Mutating a minibinder against a MoaD family protein

The target is a MoaD family protein from Candidatus Bathyarchaeota.

Target sequence: MSLMRVEVKYYAMIREATGRRVETLEVPEGSSVDDLLGLLVGMYKEGLSNFIYDEEKRVRDYLSFMLNGLNVYSLKGMSTPLRDGDVFAILPPVGGG

Starting binder: MKVKEILGLKMTIEVERDDDDDFTFVFRFYKGKEPLLELFLFVEDAEDVYLNRYALSGLTEEDIEELKKYVRKRAYEEKEEYKKRR

Structure prediction before any mutation:
């Protein structure tokens, strides 16, 4: 099974939940953004999942998921495939909105 | 739309400073009442800039880098002004 390396960056309350500013993970080739998010939730448990998912297990709509500096909404959304060397970021609401 | 046209639009800047002295900026460029482009900037994280709102067809990578340079400069200026008012 081929693995890819992806870098993950954390900001604000997400950083508090993970205890990290950045980390590099290995994921199976063919993984999507959604697969990576599931891996992160599995690693950091309820400390992270409570920020990501609402009580109905839906991704909270005030979060932004960035792949290589662009919101995944402008790509294929959560189904966007990852590539080796990609940089993923989870941004909480910014600017008090 | 070209980057120099974007830089001429109405722009707003929101700034937050958390308890760790980390600054976060939101830049919004407007065409009329609709925000056309929104960028997040995290100063203490290598001045990372994210394009949150997908917006403009036709922007090249060079155009995006020019936008990033502009907002980084403005964020630095706003950070210094914020510190002087303490």
């Amino acid at each position: 099974m081929s693995l890819m390396r992806v870098e993950v960056k954390y900001y604000a309350m997400i950083r508090e939940a993970t205890g990290r500013r950045v980390e590099t993970l290995e994921v199976p080739e063919g993984s999507s953004v959604d697969d990576l998010l599931g891996l992160l939730v599995g690693m950091y448990k309820e400390g992270l999942s409570n920020f990501i998912y609402d009580e109905e297990k839906r991704v909270r709509d005030y979060l932004s998921f960035m792949l290589n500096g662009l919101n995944v909404y402008s790509l294929k959304g959560m189904s966007t495939p990852l590539r080796d060397g990609d940089v993923f970021a989870i941004l909480p609401p910014v600017g008090g909105g | 739309m070209k980057v120099k046209e974007i830089l001429g639009l109405k722009m707003t800047i929101e700034v937050e400073r958390d308890d760790d002295d980390d600054f976060t900026f939101v830049f919004r460029f407007y065409k009329g009442k609709e925000p056309l482009l929104e960028l997040f900037l995290f100063v203490e994280d290598a001045e990372d800039v994210y394009l949150n709102r997908y917006a403009l067809s036709g922007l090249t990578e060079e155009d995006i880098e020019e936008l990033k340079k502009y907002v980084r400069k403005r964020a630095y200026e706003e950070k210094e002004e914020y510190k002087k008012r303490r």

All structures and binding effects here come from computation, not measurement.

The first step, F42G, is predicted to diminish binding. In the starting binder, F42 projects from a strand against the target's Y11 and L91. Glycine has no side chain to cover that greasy patch and tends to loosen strands, which may be why the mutant cannot be placed reliably on the target. The starting design remains the template, the best design so far, on which each step builds.

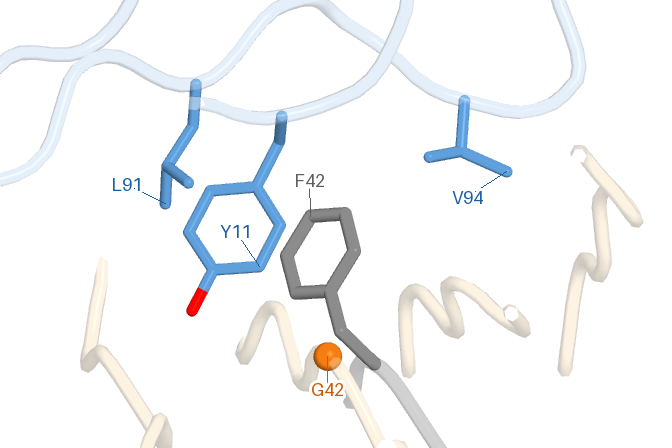
F42G beside target Y11, L91 and V94, with the old side chain gray, the new one orange and target residues blue. In every panel, a dashed line is a polar contact in that particular model; a bond that most other predictions lack is treated as absent in the text.

V26L+E44F+Y50Q gives a poorer predicted binder and is dropped. In the template, V26 rests on target V94 and loop residue E44 grazes target R21. Strand residue Y50 lies across the target's Y11, M66, G69, A89 and L91, and hydrogen-bonds to Y11. Trading that broad ring for glutamine is the obvious suspect, but the mutations come together and the mutant's position is uncertain.

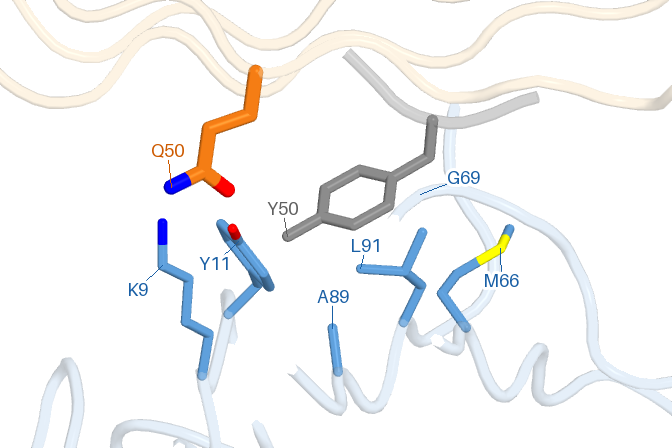
Y50Q, overlaid on the template's pose, with target K9, Y11, M66, G69, A89 and L91.

D18P is predicted to improve binding and becomes the template. Neither residue at this loop position has a lasting contact with the target. Elsewhere, binder E16 gains a hydrogen bond to the backbone of target G95, while binder D22 loses its salt bridge to target R21. Proline may stiffen the loop in a useful shape, though the contacts don't establish that.

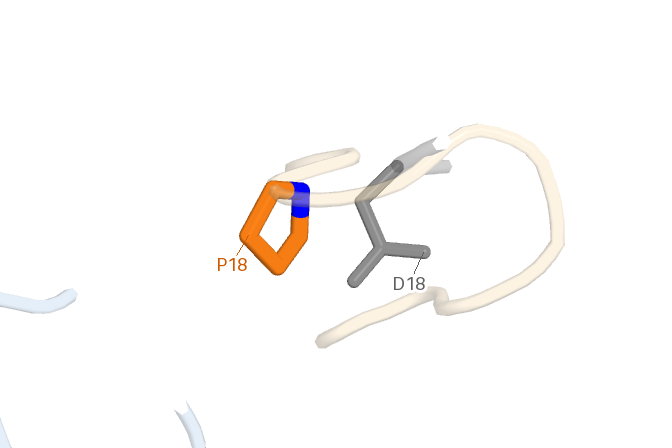
D18P, with the old binder overlaid on the new pose and no target residue close enough to draw.

With D22E+F40I+R53P, the binder is predicted to bind more tightly, so all three are kept. E22 just reaches target R21. On its strand, I40 retains only target V94, where phenylalanine also met M66 and L91. P53 settles against target S74, whereas arginine had no stable partner. Meanwhile, binder L51 leaves target L70, and binder N52 leaves target S64 and M66. This step alone cannot say which mutation helps.

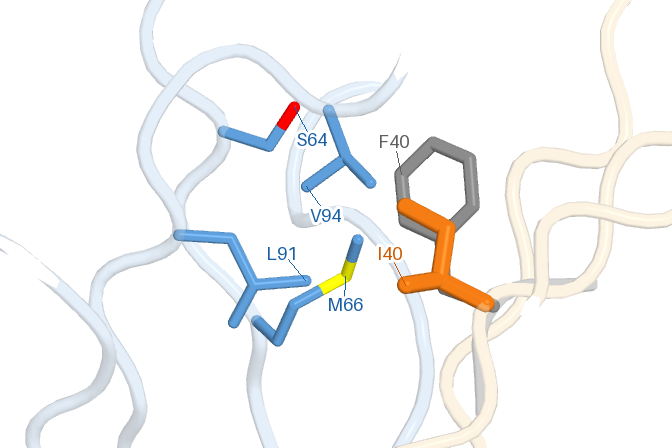
F40I with target S64, M66, L91 and V94.

The reversion I40F is expected to reduce affinity, and isoleucine stays. Phenylalanine regains the target's M66 and L91 in addition to V94, so touching more of the target is not enough. Perhaps the compact, branched isoleucine suits the strand or the available space better. Either way, it is preferred in this background.

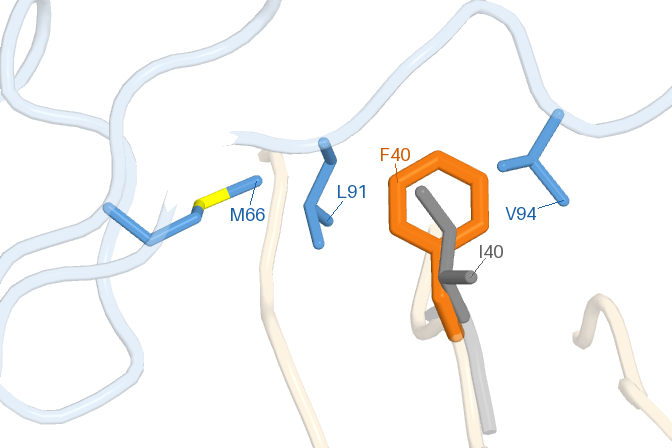
I40F with target M66, L91 and V94.

A55N is predicted to boost binding and is carried forward. This loop position makes no persistent target contact before or after, so the effect looks indirect. Binder F42 now reaches target P92, and binder L51 returns to target L70. Binder P53 trades target S74 for a backbone hydrogen bond to target Y73, while binder D48 loses its hydrogen bond to target Y11. Asparagine may help the neighboring strand seat itself.

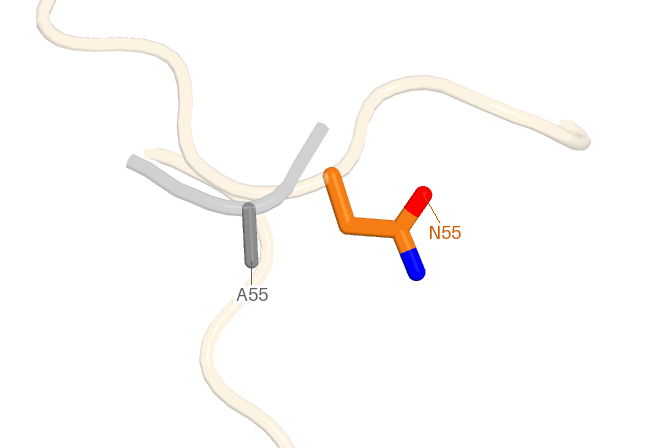
A55N, with no target residue near enough to show.

D45R+P53Y is predicted to impair binding, leaving the template unchanged. Loop residue D45 forms salt bridges with the target's R15 and R21. Arginine finds backbone hydrogen bonds to target Y10 and R21, but brings positive charge close to those same arginines. Y53 touches target L70 and S74, yet lacks proline's contact and backbone bond with target Y73. Charge repulsion, the lost bond or both could be responsible.

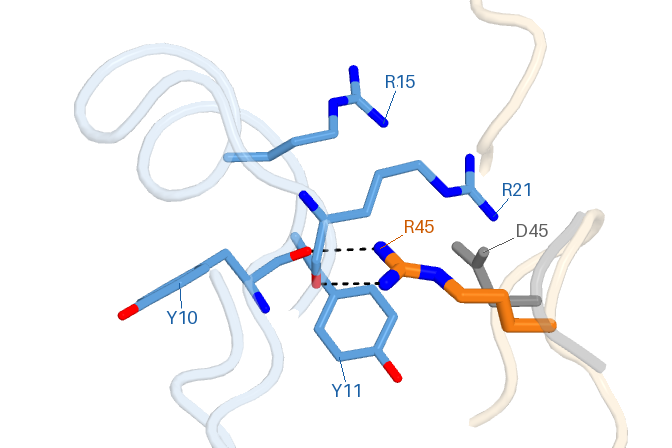
D45R with target Y10, Y11, R15 and R21.

D19T leaves predicted binding about the same and is not kept. Neither aspartate nor threonine engages the target from this loop position, so the charge here seems to matter little.

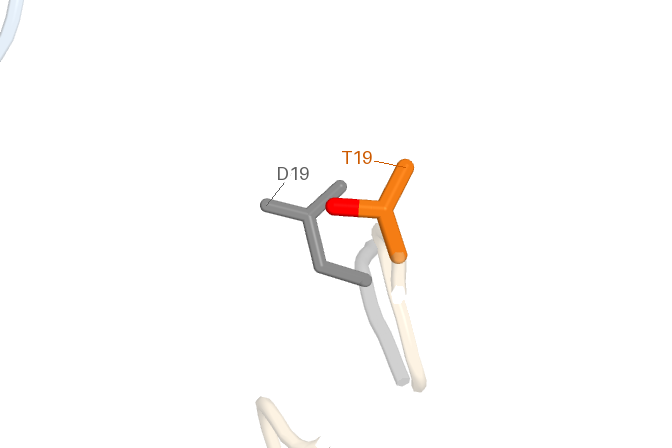
D19T, with no target residue within drawing range.

F42L+Y50K+L51I makes a far poorer predicted binder and is discarded. In the template, F42 covers the target's Y11, L91, P92 and V94. Y50 spans the adjoining hydrophobic surface, and L51 makes backbone hydrogen bonds with target G69 and N71. The mutant has no dependable docked arrangement. Removing both rings and putting a charge over nonpolar surface probably hurts, although the blame cannot be divided.

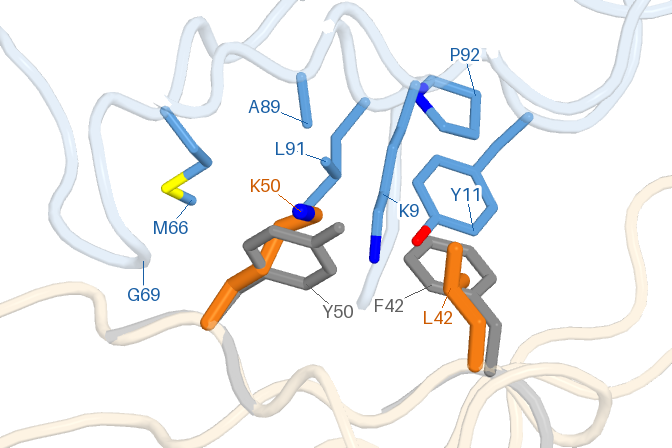
Y50K and F42L, overlaid on the template's pose, with target K9, Y11, M66, G69, A89, L91 and P92.

E16K+Y50F+P53G is predicted to diminish binding greatly, so the template stands. K16 stays against target V94 but loses glutamate's hydrogen bonds to the backbone of target G95 and G96. F50 covers the same surface as tyrosine, without the hydroxyl to bond with target Y11. Flexible G53 lets go of target L70 and Y73. Binder F42 also leaves target P92, though binder D48 regains its bond to target Y11. Any of the three mutations might contribute.

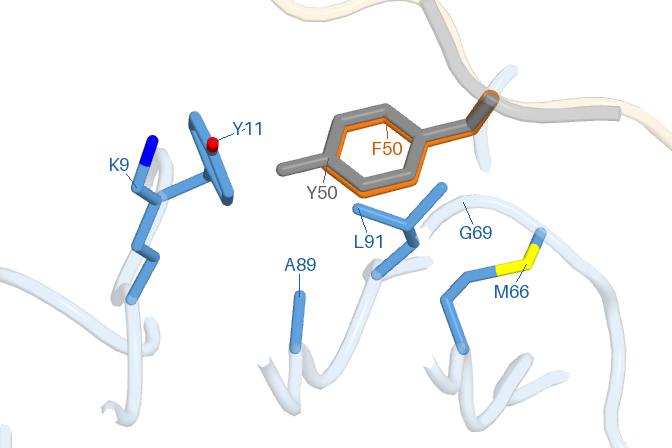
Y50F with target K9, Y11, M66, G69, A89 and L91.

V15I makes little difference to predicted binding and is set aside. This strand position has no regular contact with the target, and the extra methyl group creates none.

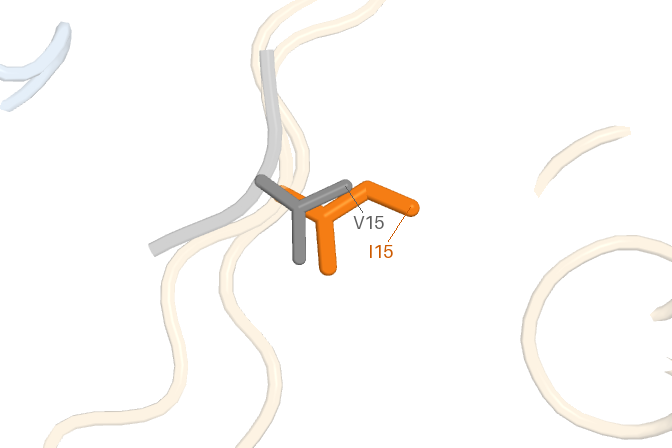
V15I, with no target residue close enough to appear.

E16K alone leaves predicted affinity essentially unchanged, and the template keeps glutamate. From its strand, lysine only brushes the target's P93, V94 and G95, and the bonds to the target's G95 and G96 backbone disappear. Those bonds therefore look dispensable. The large loss with E16K+Y50F+P53G more likely comes from Y50F, P53G or the combination.

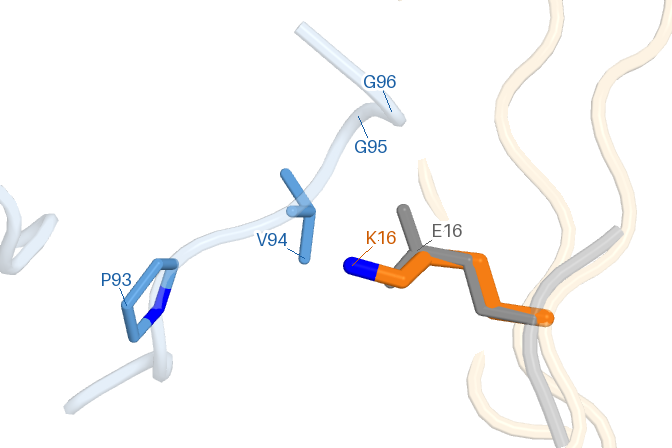
E16K with target P93, V94, G95 and G96.

With Y50N, the binder is predicted to bind more weakly, so tyrosine stays. Asparagine still touches the target's M66 and L91, but loses G69, A89 and Y11, including the hydrogen bond. This isolates position 50 and suggests it needs tyrosine's reach, with a ring for the nonpolar surface and a hydroxyl for target Y11. That reading also fits the combinations carrying glutamine, lysine or phenylalanine here.

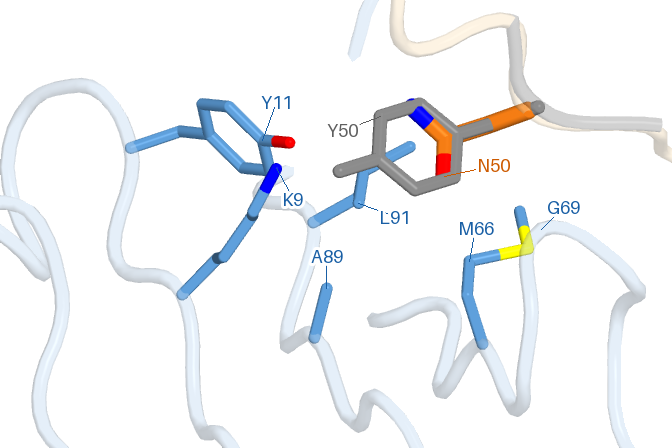
Y50N with target K9, Y11, M66, G69, A89 and L91.

T24S+D45G is roughly neutral for predicted binding and is not adopted. Serine on the strand only skims target V94, where threonine sat against it. G45 gives up the contact with target Y11 and the salt bridges to target R15 and R21, while binder E22 gains a hydrogen bond to the backbone of target A12. Those salt bridges appear expendable, perhaps because they are exposed to water or the new bond compensates. If D45R hurt earlier, the added arginine is a likelier cause than the missing aspartate.

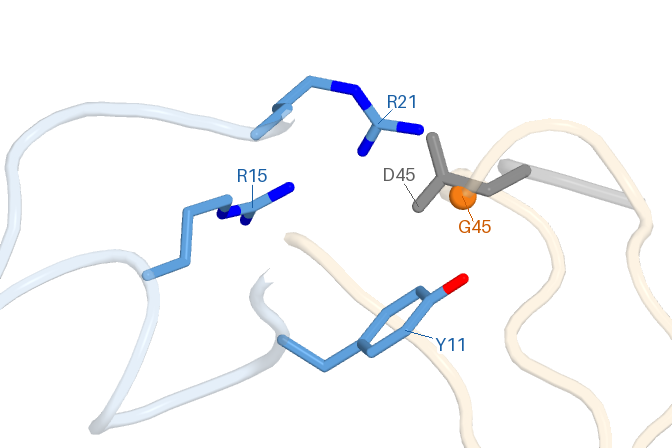
D45G with target Y11, R15 and R21.

V43S+D48A is expected to enhance affinity and becomes the template. Both positions are in a loop. Residue 43 stays clear of the target, and A48 gives up a salt bridge to target K9, keeping only glancing contact with target K9 and Y11. In the new model, binder D45 pairs with target K9, and binder E44 with target R15. The loop may find a better arrangement, but neither mutation can be credited alone.

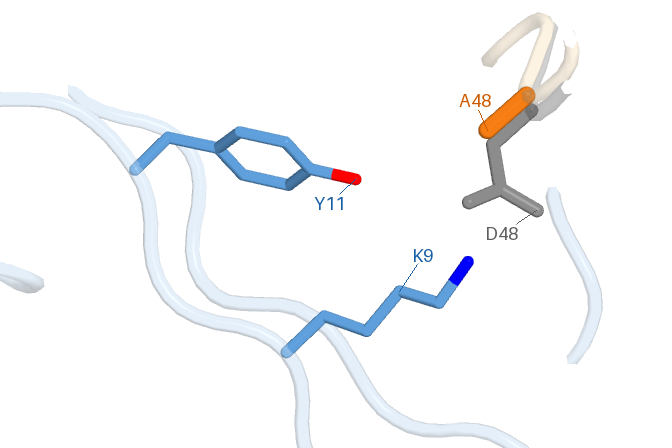
D48A with target K9 and Y11.

For E16K+T24A, predicted binding holds about level, and neither mutation is kept. Both strand positions still touch target V94, though lysine again loses the bonds to the target's G95 and G96 backbone. Binder E38 picks up a bond to the backbone of target G96, and binder P18 meets target A12. Binder E14 and V26 leave target G95 and V94, respectively. The target's glycine-rich tail seems to accept different partners.

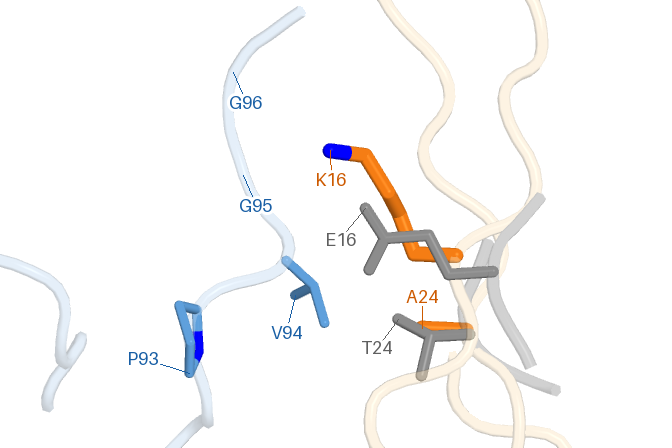
E16K and T24A with target P93, V94, G95 and G96.

The best design overall carries D18P+D22E+F40I+V43S+D48A+R53P+A55N. It is a far better predicted binder than the start, and its interface is modelled with confidence.

Final binder: MKVKEILGLKMTIEVERPDDDEFTFVFRFYKGKEPLLELILFSEDAEAVYLNPYNLSGLTEEDIEELKKYVRKRAYEEKEEYKKRR

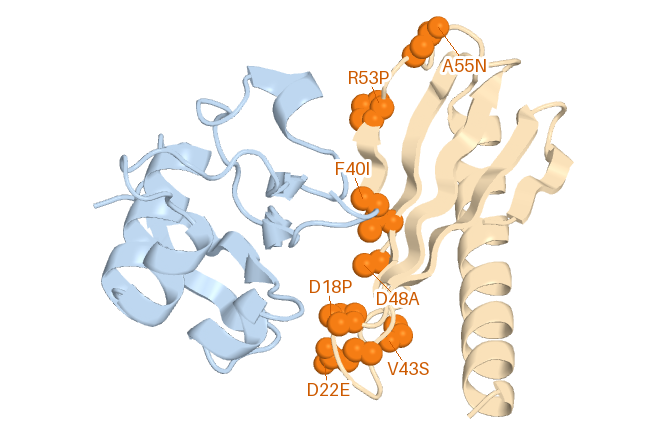
The whole final complex, with the target pale blue, the binder pale orange and side chains that differ from the start as orange spheres.

Above all, the predictions favor covering the target's hydrophobic surface around Y11, M66, A89 and L91. On the binder, that means tyrosine at 50, hydrogen-bonded to target Y11, phenylalanine at 42, and isoleucine rather than phenylalanine at 40, beside target L91 and V94. They also favor keeping the binder strand that runs along the target's G69 to Y73, with backbone bonds from L51, a hydrogen bond from N52 to target N71, and P53 against target L70 and Y73.

Away from the contacts, proline at binder position 18 and asparagine at 55 each improve predicted binding. Acidic binder residues at 22, 44 and 45 complement the target's K9 and R15, but individual salt bridges look negotiable, as do bonds to the target's tail. The predictions argue against stripping the ring from binder position 42 or putting a small polar residue at 50. Less firmly, since these come only from combinations, they discourage replacing P53 or bringing positive charge near the target's R15 and R21.